# An antibody Fv against a DUF4911 protein

The target is a bacterial DUF4911 domain-containing protein, possibly one domain of a longer chain. Its site is mostly helical, with adjoining loop and strand residues.

Target sequence: MKPEAPGVPVEAGAPFTVESVGSDQLVRLHFFVPRAAVSTTRFILEGYDHLGVQTSEPGSSHVTWTVPAALRPDAEALLADLLTRLR

Starting Fv: VH: QVQLQQSGAEVKKPGESLKISCEASGYTFTEDAIGWVRQMPGKGLEWMGIIFPNVDYTRYSPPFQGQVTITADRSITTAYLEWSSLKASDTAMYYCARAHDGDGLSGFDPWGQGTLVTVSS VL: DIQMTQSPDSLAVSLGERATINCESSQTLYSARYKRNSLAWYQQKPGQPPKLLISWASTLASGVPDRFSGSGSGTSFTLTISSLQAEDVAVYYCQQGKAFPFTFGQGTRLEIK

Predicted structure:
């Protein structure tokens, strides 16, 4: 699996893109949400203690989740669910 | 001023359904979360679950998963707690409360006034 | 789930004296992101909803008298009332906000001796 450039979909219609980090020990999930939802996605992610860390540039609707590779399936399931609810 | 106004007390029989409400005002409803808390007569506080209205996402405490449904209606800034089939053991005071900020849980503030639910034959 | 245990279950303190309530968590409540402990204290008087007193282990909520203070870190936390007033008779609860489910302690009943 090759890392994808931040913000570039892996394939057409993908809700987020994946980037491998730290020799495949971490992955970054890149996605977009309405600006009003940025704090919500952070709150939810933090409630799953140890799942991952959310970062974003101030004022940006581009959001990144950095998660351990071992927890990628759990993080992707949560993110896919949240992005479906935001539509 | 931020307020949570709950629906009035209910007296029900076992097996009946019930949906109680928590109407929010004085803040942007979709920016914060609403939690539900049970307090059985003479007992302490039990966190039941939380809803994030802007994503319609819920998390339940394990004893309440599958036992109640938490929903929200953004158009009327209201959260709901619903039972499909009440039990006598559901007799309790139920509070809604707002999660204080969205960057991490710093506590619930404010709380609704409570809705007393009495379930008896 | 993070278990929250308060001690004592009840206490009686003379007016004007110091009251101390302890809360222990089964896991650390320290958040590296916020560099603070995700622990809240609430006061509940008879017939009333709970009221937030302390957030982030030590931050006083708006409108709460400064005789209330919170301290502690990691797994051990303390609520202190420096000079007990009659209106402080209540049940006090701690709550962790570190991880779902956001569990409460069992409560501590405070009375005037």
């Amino acid at each position: 699996m090759k890392p994808e450039a931040p913000g570039v979909p892996v394939e057409a219609g993908a809700p987020f893109t994946v980037e491998s980090v730290g020799s495949d020990q971490l992955v970054r999930l890149h996605f977009f949400v309405p600006r009003a939802a940025v704090s919500t996605t952070r709150f939810i992610l933090e409630g799953y203690d140890h799942l991952g860390v959310q970062t974003s540039e101030p004022g940006s609707s581009h959001v990144t989740w950095t998660v351990p590779a071992a927890l990628r399936p759990d993080a992707e399931a949560l993110l896919a669910d949240l992005l479906t609810r935001l539509r | 001023q931020v307020q949570l106004q709950q629906s009035g007390a209910e007296v029900k029989k076992p097996g009946e359904s019930l949906k109680i409400s928590c109407e929010a005002s004085g803040y942007t409803f979709t920016e914060d979360a609403i939690g539900w808390v049970r307090q059985m007569p003479g007992k302490g506080l039990e966190w039941m679950g939380i809803i994030f209205p802007n994503v319609d996402y819920t998390r339940y405490s394990p004893p309440f998963q599958g036992q109640v449904t938490i929903t929200a209606d953004r158009s009327i800034t209201t959260a709901y707690l619903e039972w499909s089939s009440l039990k006598a053991s559901d007799t309790a005071m139920y509070y809604c409360a707002r999660a204080h900020d969205g960057d991490g849980l710093s506590g619930f503030d404010p709380w609704g006034q409570g809705t007393l639910v009495t379930v008896s034959s | 789930d993070i278990q929250m245990t308060q001690s004592p279950d009840s206490l009686a303190v003379s007016l004007g004296e110091r009251a101390t309530i302890n809360c222990e968590s089964s896991q650390t409540l320290y958040s590296a992101r916020y560099k603070r402990n995700s622990l809240a204290w609430y006061q509940q008087k008879p017939g009333q909803p709970p009221k937030l007193l302390i957030s982030w282990a030590s931050t006083l909520a708006s409108g709460v008298p400064d005789r209330f203070s919170g301290s502690g870190s990691g797994t051990s936390f303390t609520l202190t009332i420096s000079s007990l007033q009659a209106e402080d008779v209540a049940v006090y609860y701690c709550q962790q906000g570190k991880a779902f489910p956001f569990t409460f302690g069992q409560g501590t009943r405070l009375e005037i001796k």

Numbering runs sequentially along each chain. Binder residues carry VH or VL, and bare residue names belong to the target. Every structure and binding effect here comes from computation, not experiment.

At the start, CDR-H2 lies against T40, F43, I44, Y48 and the helical stretch from L78 to L86. CDR-H3 and CDR-L3 also meet F43, while the VL loops reach R42, E46 and D49. Each step mutates the incumbent, the best design so far, and is compared with it.

## CDR-H2 and CDR-L1 at the central helix

In step 1, VH F52M with VL Y34H likely makes the Fv a looser binder. In the incumbent, the VH F52 ring rests on T40, F43 and I44, and VL Y34 hydrogen-bonds to E46. Flexible methionine and shorter histidine may replace them poorly, but the variant cannot be placed reliably, so its contacts are unknown.

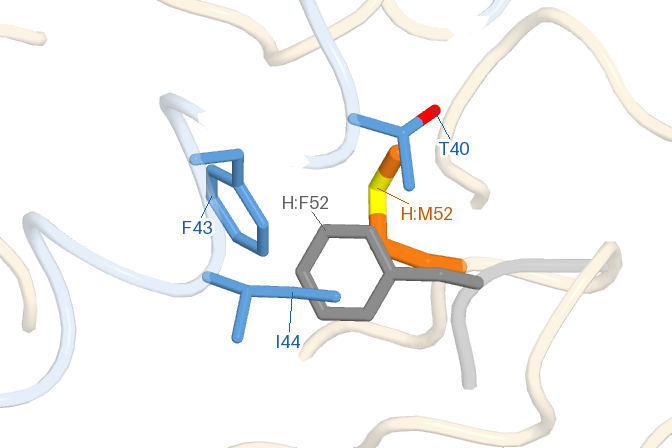
VH F52M near T40, F43 and I44, with the old side chain gray, the new one orange and target residues blue. Dashes in these pictures mark polar contacts in a single prediction; the text counts only contacts that most of the models share.

Under step 2's VH E31K and VL Y34F, interaction is predicted to be disfavoured. The first reverses a CDR-H1 charge that has no steady target partner, and the second removes the hydroxyl bonded to E46. The binding geometry is again uncertain, and either could be responsible.

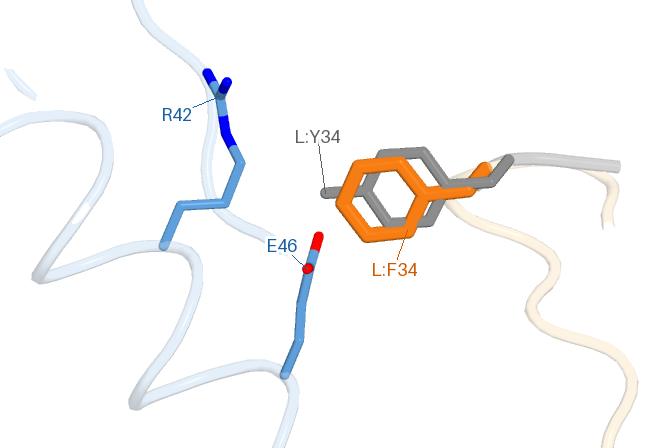
VL Y34F near R42 and E46, overlaid on the earlier design's pose.

With VH V55L and VH L105P in step 3, predicted binding goes up. VH L55 keeps valine's contacts with T40 and L86 and adds R85, plausibly through its longer reach. In CDR-H3, VH P105 lies on F43 as leucine did. The gain comes although E46 loses its salt bridge to VL R33 and its hydrogen bond to VL Y34, so neither seems essential. Both mutations enter the incumbent.

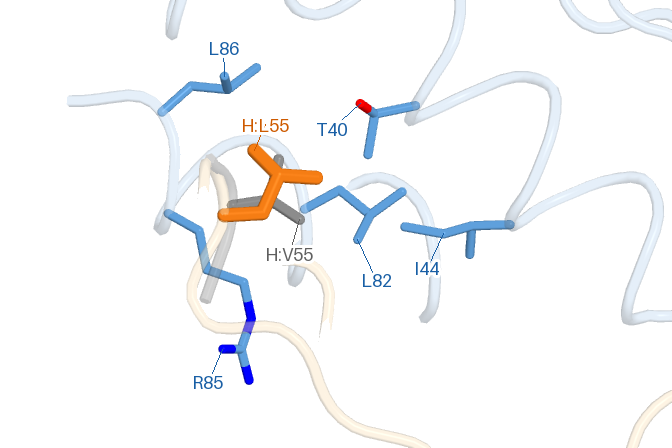
VH V55L among T40, I44, L82, R85 and L86.

## CDR-H2 and the surface around L82

For step 4, VH L55P with VH Y57A, the model gives greatly impaired binding. VH Y57 normally covers I44, L78, L82 and R85 and hydrogen-bonds to Y48. Alanine cannot span that surface, and proline shortens VH L55 while constraining the loop. No dependable complex emerges to test either explanation.

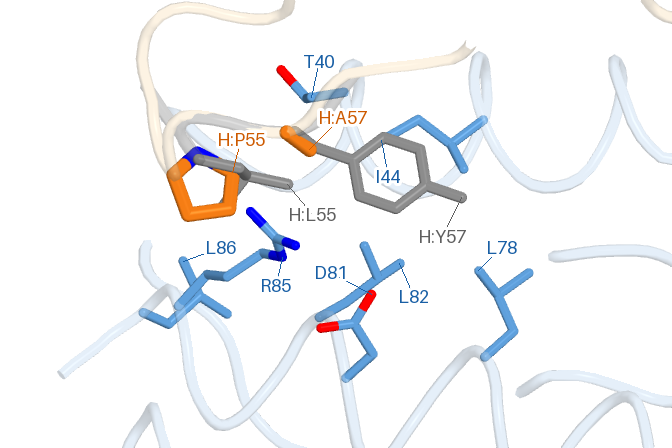
VH L55P and VH Y57A facing T40, I44, L82, R85 and L86, overlaid on the earlier design's pose.

In step 5, VH F52V with VL K98H likely makes a much looser binder. Valine offers T40, F43 and I44 far less surface than a ring. In CDR-L3, mostly neutral histidine is a poor substitute for the lysine that forms a salt bridge with D49. Both losses are inferred, since the variant's placement is unresolved.

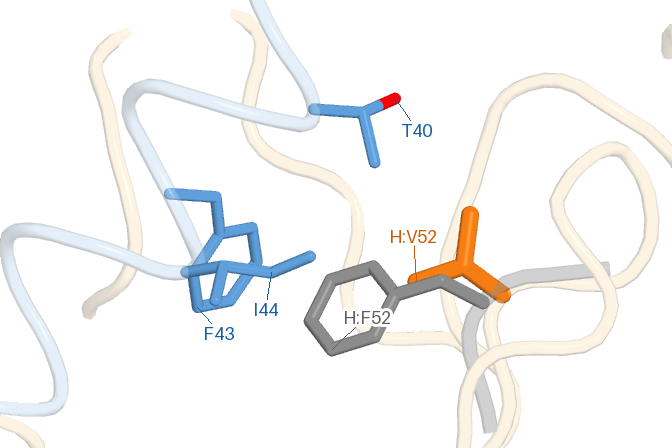
VH F52V near T40, F43 and I44, overlaid on the earlier design's pose.

Under step 6's VH D56G and VH Y57S, interaction is expected to be strongly disfavoured. VH D56 bonds to R85 through its backbone, which glycine retains but makes more flexible. Serine removes the ring over I44, L78 and L82. There is no trustworthy structure, though the echo of step 4 suggests that this surface needs a large side chain.

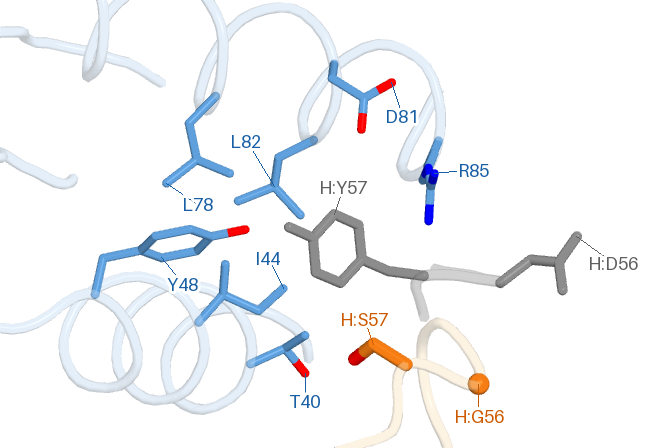
VH D56G and VH Y57S near I44, Y48, L78, L82 and R85.

## The loops surrounding F43 and I44

With VH G102Y and VL F102D in step 7, computed binding goes down. VH G102 only grazes S39 and R42, and tyrosine finds no lasting contact. VL F102 rests on F43, whereas aspartate does not engage the target, and VH D101 also loses a hydrogen bond to T40. Trading an aromatic contact for a charge is a plausible cost, though it is not isolated.

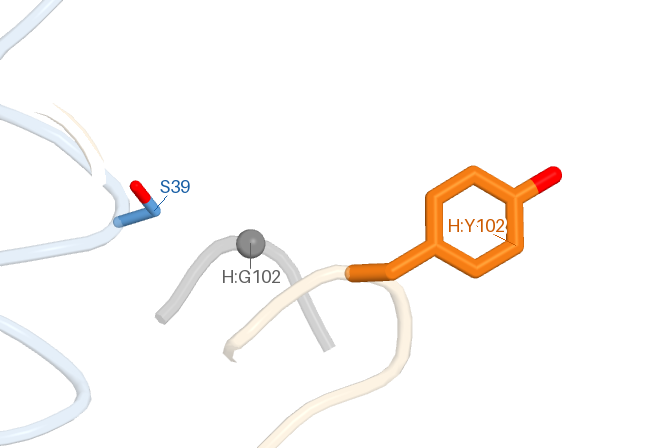
VH G102Y near S39.

For step 8, VH L55P with VH P105L, the model returns severely impaired binding. Its structure is too uncertain to read. VH L105 merely restores a starting residue that contacted F43, so suspicion falls on VH P55, which may distort CDR-H2 and give up leucine's hold on T40, R85 and L86.

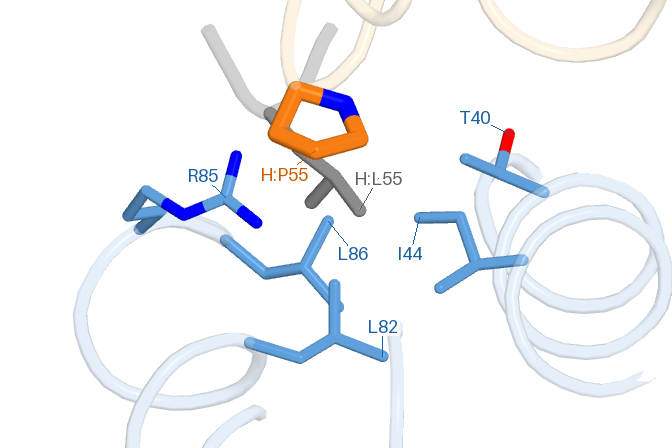
VH L55P among T40, I44, L82, R85 and L86.

In step 9, VH F52Y with VH L55I likely makes the Fv a far looser binder. Both look conservative, but one adds a hydroxyl beside T40, F43 and I44, and the other moves a branch toward the backbone near R85 and L86. The fit may be too close for such changes, although no reliable model of the complex confirms this.

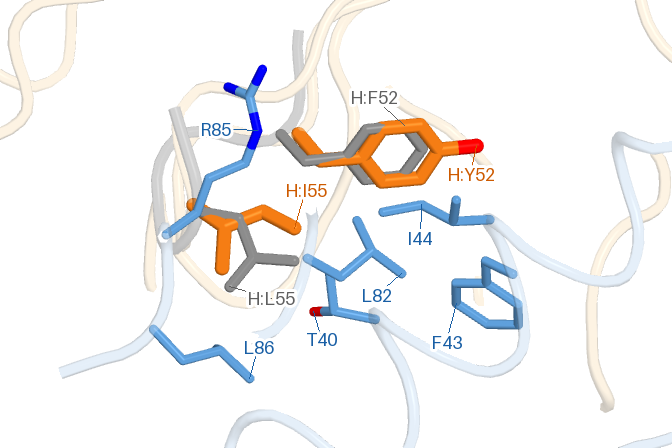
VH F52Y and VH L55I near T40, F43, I44, R85 and L86.

Under step 10's VH Y57F and VH D101A, interaction is predicted to be strongly favoured. VH F57 exchanges the hydrogen bond to Y48 for packing against it, and keeps I44, L78, L82 and R85. In CDR-H3, VH D101 bonded to T40 and lay against F43, while alanine sits on S39. Elsewhere, VL S31 gains a hydrogen bond to E46. Removing polar groups beside a hydrophobic surface may lower the cost of shedding water, but the credit is shared. The pair is carried forward.

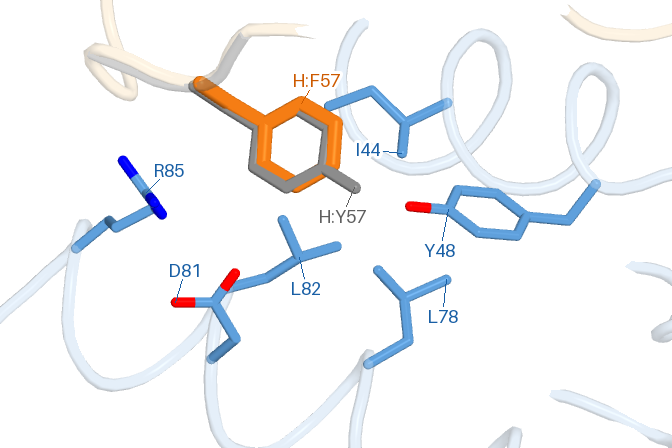
VH Y57F against I44, Y48, L78, L82 and R85.

With VH F52I and VL Y34K in step 11, modelled binding goes down. Isoleucine still touches T40, F43 and I44, but VH N54 loses its packing on T40 and VH F57 its packing on R85. VL Y34 lay against R42 and E46, whereas lysine holds neither steadily. Lost packing on either chain could explain the decline.

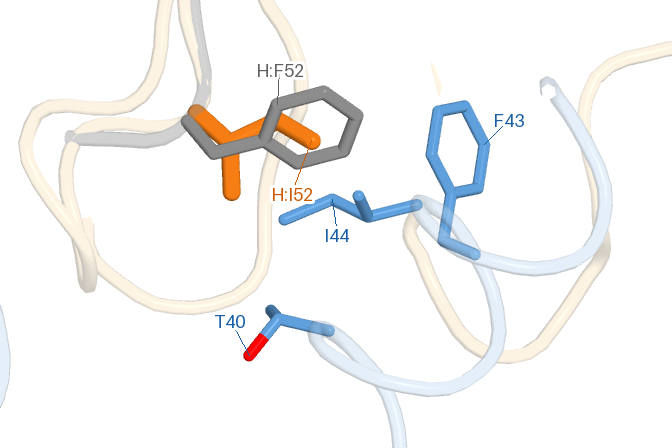
VH F52I against T40, F43 and I44.

## CDR-H2 and CDR-L3 around Y48 and R85

For step 12, VH F57L with VL F100E, the model gives greatly impaired binding. VH L57 keeps I44 and R85 but no longer reaches Y48, L78 or L82. VL F100 covered I44, G47 and Y48 and made a backbone hydrogen bond with G47, while glutamate only touches G47. The hydrophobic patch around Y48 thus loses cover from both chains, a likely reason for the drop.

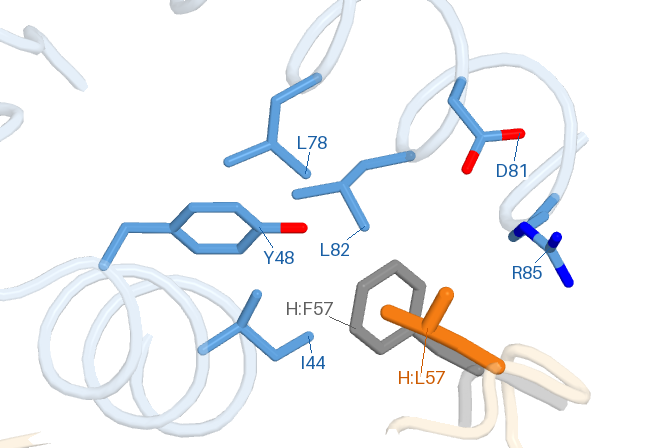
VH F57L facing I44, Y48, L78, L82 and R85.

In step 13, VH E31I with VH D56Y likely makes a looser binder. Either residue at VH 31 only brushes A36, and VH Y56 preserves the backbone bond to R85, so the contacts do not explain the result. Losing two negative charges could weaken longer-range attraction to the target's arginines, but that is conjecture.

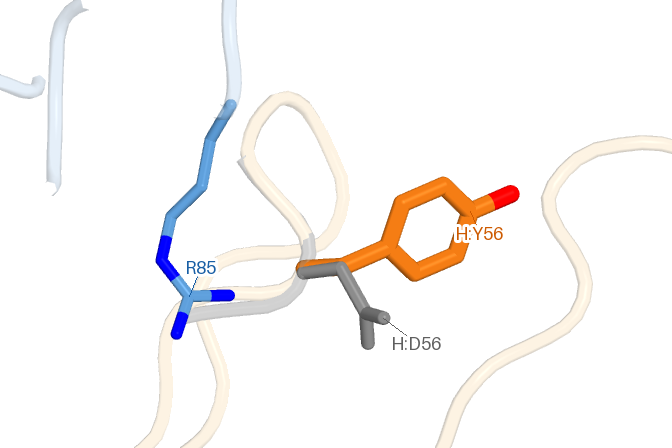
VH D56Y beside R85.

Under step 14's VL F100V and VL F102L, interaction is expected to be strongly disfavoured. The incumbent's two rings cover F43, I44, G47 and Y48. Both replacements are hydrophobic, yet the Fv finds no convincing placement, which suggests that size or aromatic shape matters for at least one.

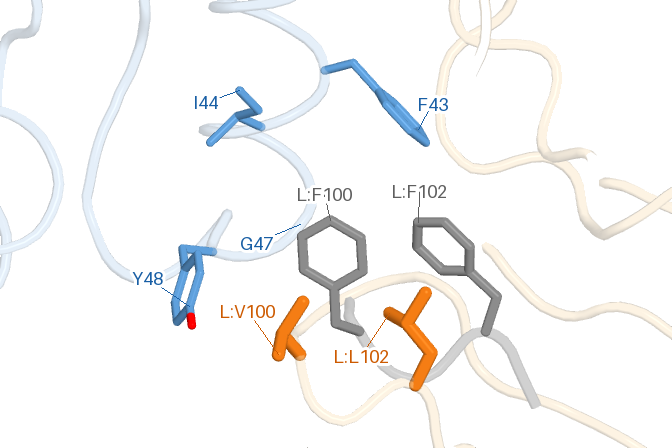
VL F100V and VL F102L near F43, I44, G47 and Y48.

## CDR-L1 and the polar rim

With VH F57Y and VL Y34R in step 15, predicted binding stays roughly put, and the incumbent remains. VH Y57 regains its hydrogen bond to Y48. VL R34 replaces tyrosine's packing with a salt bridge to E46, but brings positive charge near R42, and VL S31 loses its bond to E46. The effects may be small or may cancel, which cautions against crediting step 10 to VH Y57F alone.

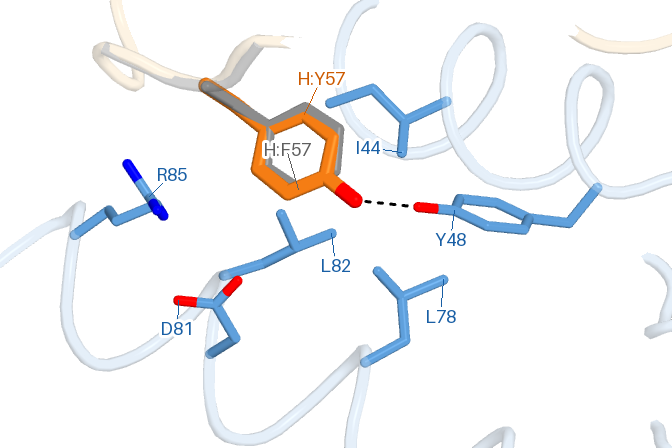
VH F57Y against I44, Y48, L78, L82 and R85.

For step 16, VL R33S with VL G97L, the model gives improved binding. VL R33 bonded to the Q54 backbone but held its charge close to R42. Serine gives up that bond, keeps the contact with V53, and hydrogen-bonds to R42 through both backbone and side chain. Turning repulsion into hydrogen bonding is the plausible gain. VL 97, in CDR-L3, has no steady target contact before or after, though leucine could act indirectly. Both are kept.

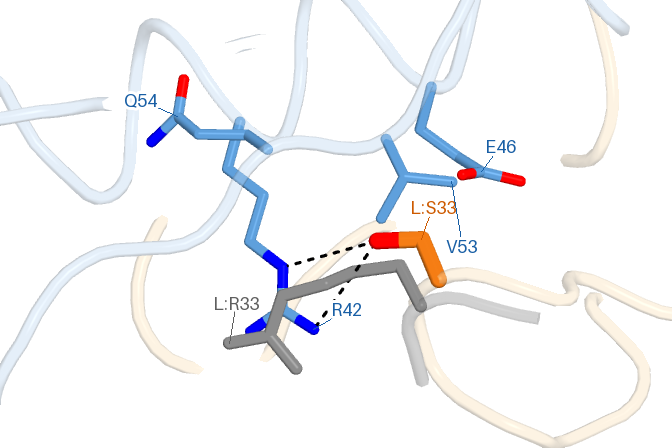
VL R33S near R42, E46, V53 and Q54.

In step 17, VH G102E with VL A32I likely leaves the Fv neither tighter nor looser. Glutamate skims S39 as glycine did, and isoleucine just reaches V53, where alanine had no steady contact. Such marginal contacts seem to add little, and neither mutation is adopted.

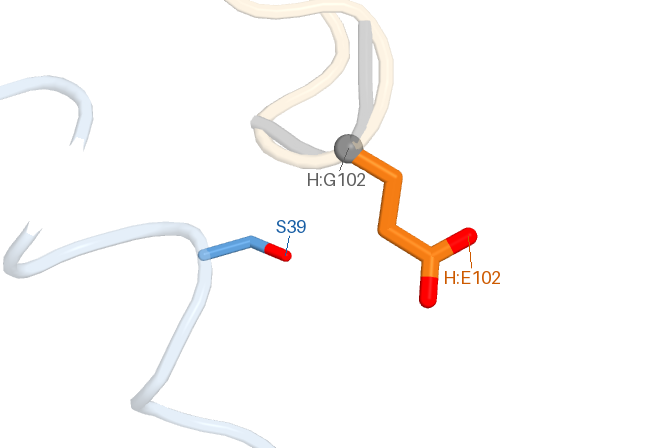
VH G102E near S39.

## The whole interface

The best design is that of step 16, predicted to bind far better than the start, with a confidently modelled interface. It carries VH V55L, VH Y57F, VH D101A, VH L105P, VL R33S and VL G97L.

Its sequence: VH: QVQLQQSGAEVKKPGESLKISCEASGYTFTEDAIGWVRQMPGKGLEWMGIIFPNLDFTRYSPPFQGQVTITADRSITTAYLEWSSLKASDTAMYYCARAHAGDGPSGFDPWGQGTLVTVSS VL: DIQMTQSPDSLAVSLGERATINCESSQTLYSASYKRNSLAWYQQKPGQPPKLLISWASTLASGVPDRFSGSGSGTSFTLTISSLQAEDVAVYYCQQLKAFPFTFGQGTRLEIK

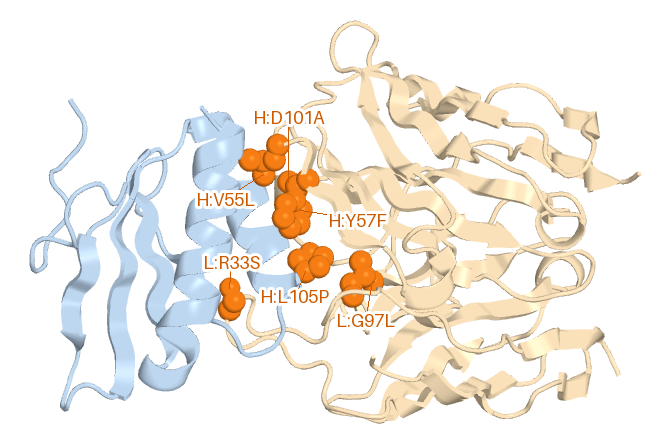
The final complex, with the target pale blue, the binder pale orange and side chains that differ from the start as orange spheres.

Since all mutations came in pairs, preferences at single positions are inferences. The predictions favour aromatic cover for the target's hydrophobic centre: VH F52 on T40, F43 and I44, phenylalanine or tyrosine at VH 57 over L78 and L82, VL F100 on G47 and Y48, and VL F102 on F43. Around these, they favour leucine at VH 55 reaching R85 and L86, and compact nonpolar residues at VH 101 and VH 105.

At the rim, the favoured design offers R42 a small, neutral hydrogen-bonding partner at VL 33, retains VH D56 beside R85, and pairs VL K98 with E46 and D49. The predictions argue against shrinking the central rings or replacing them with charges, against proline at VH 55, and, more tentatively, against positive charge beside R42.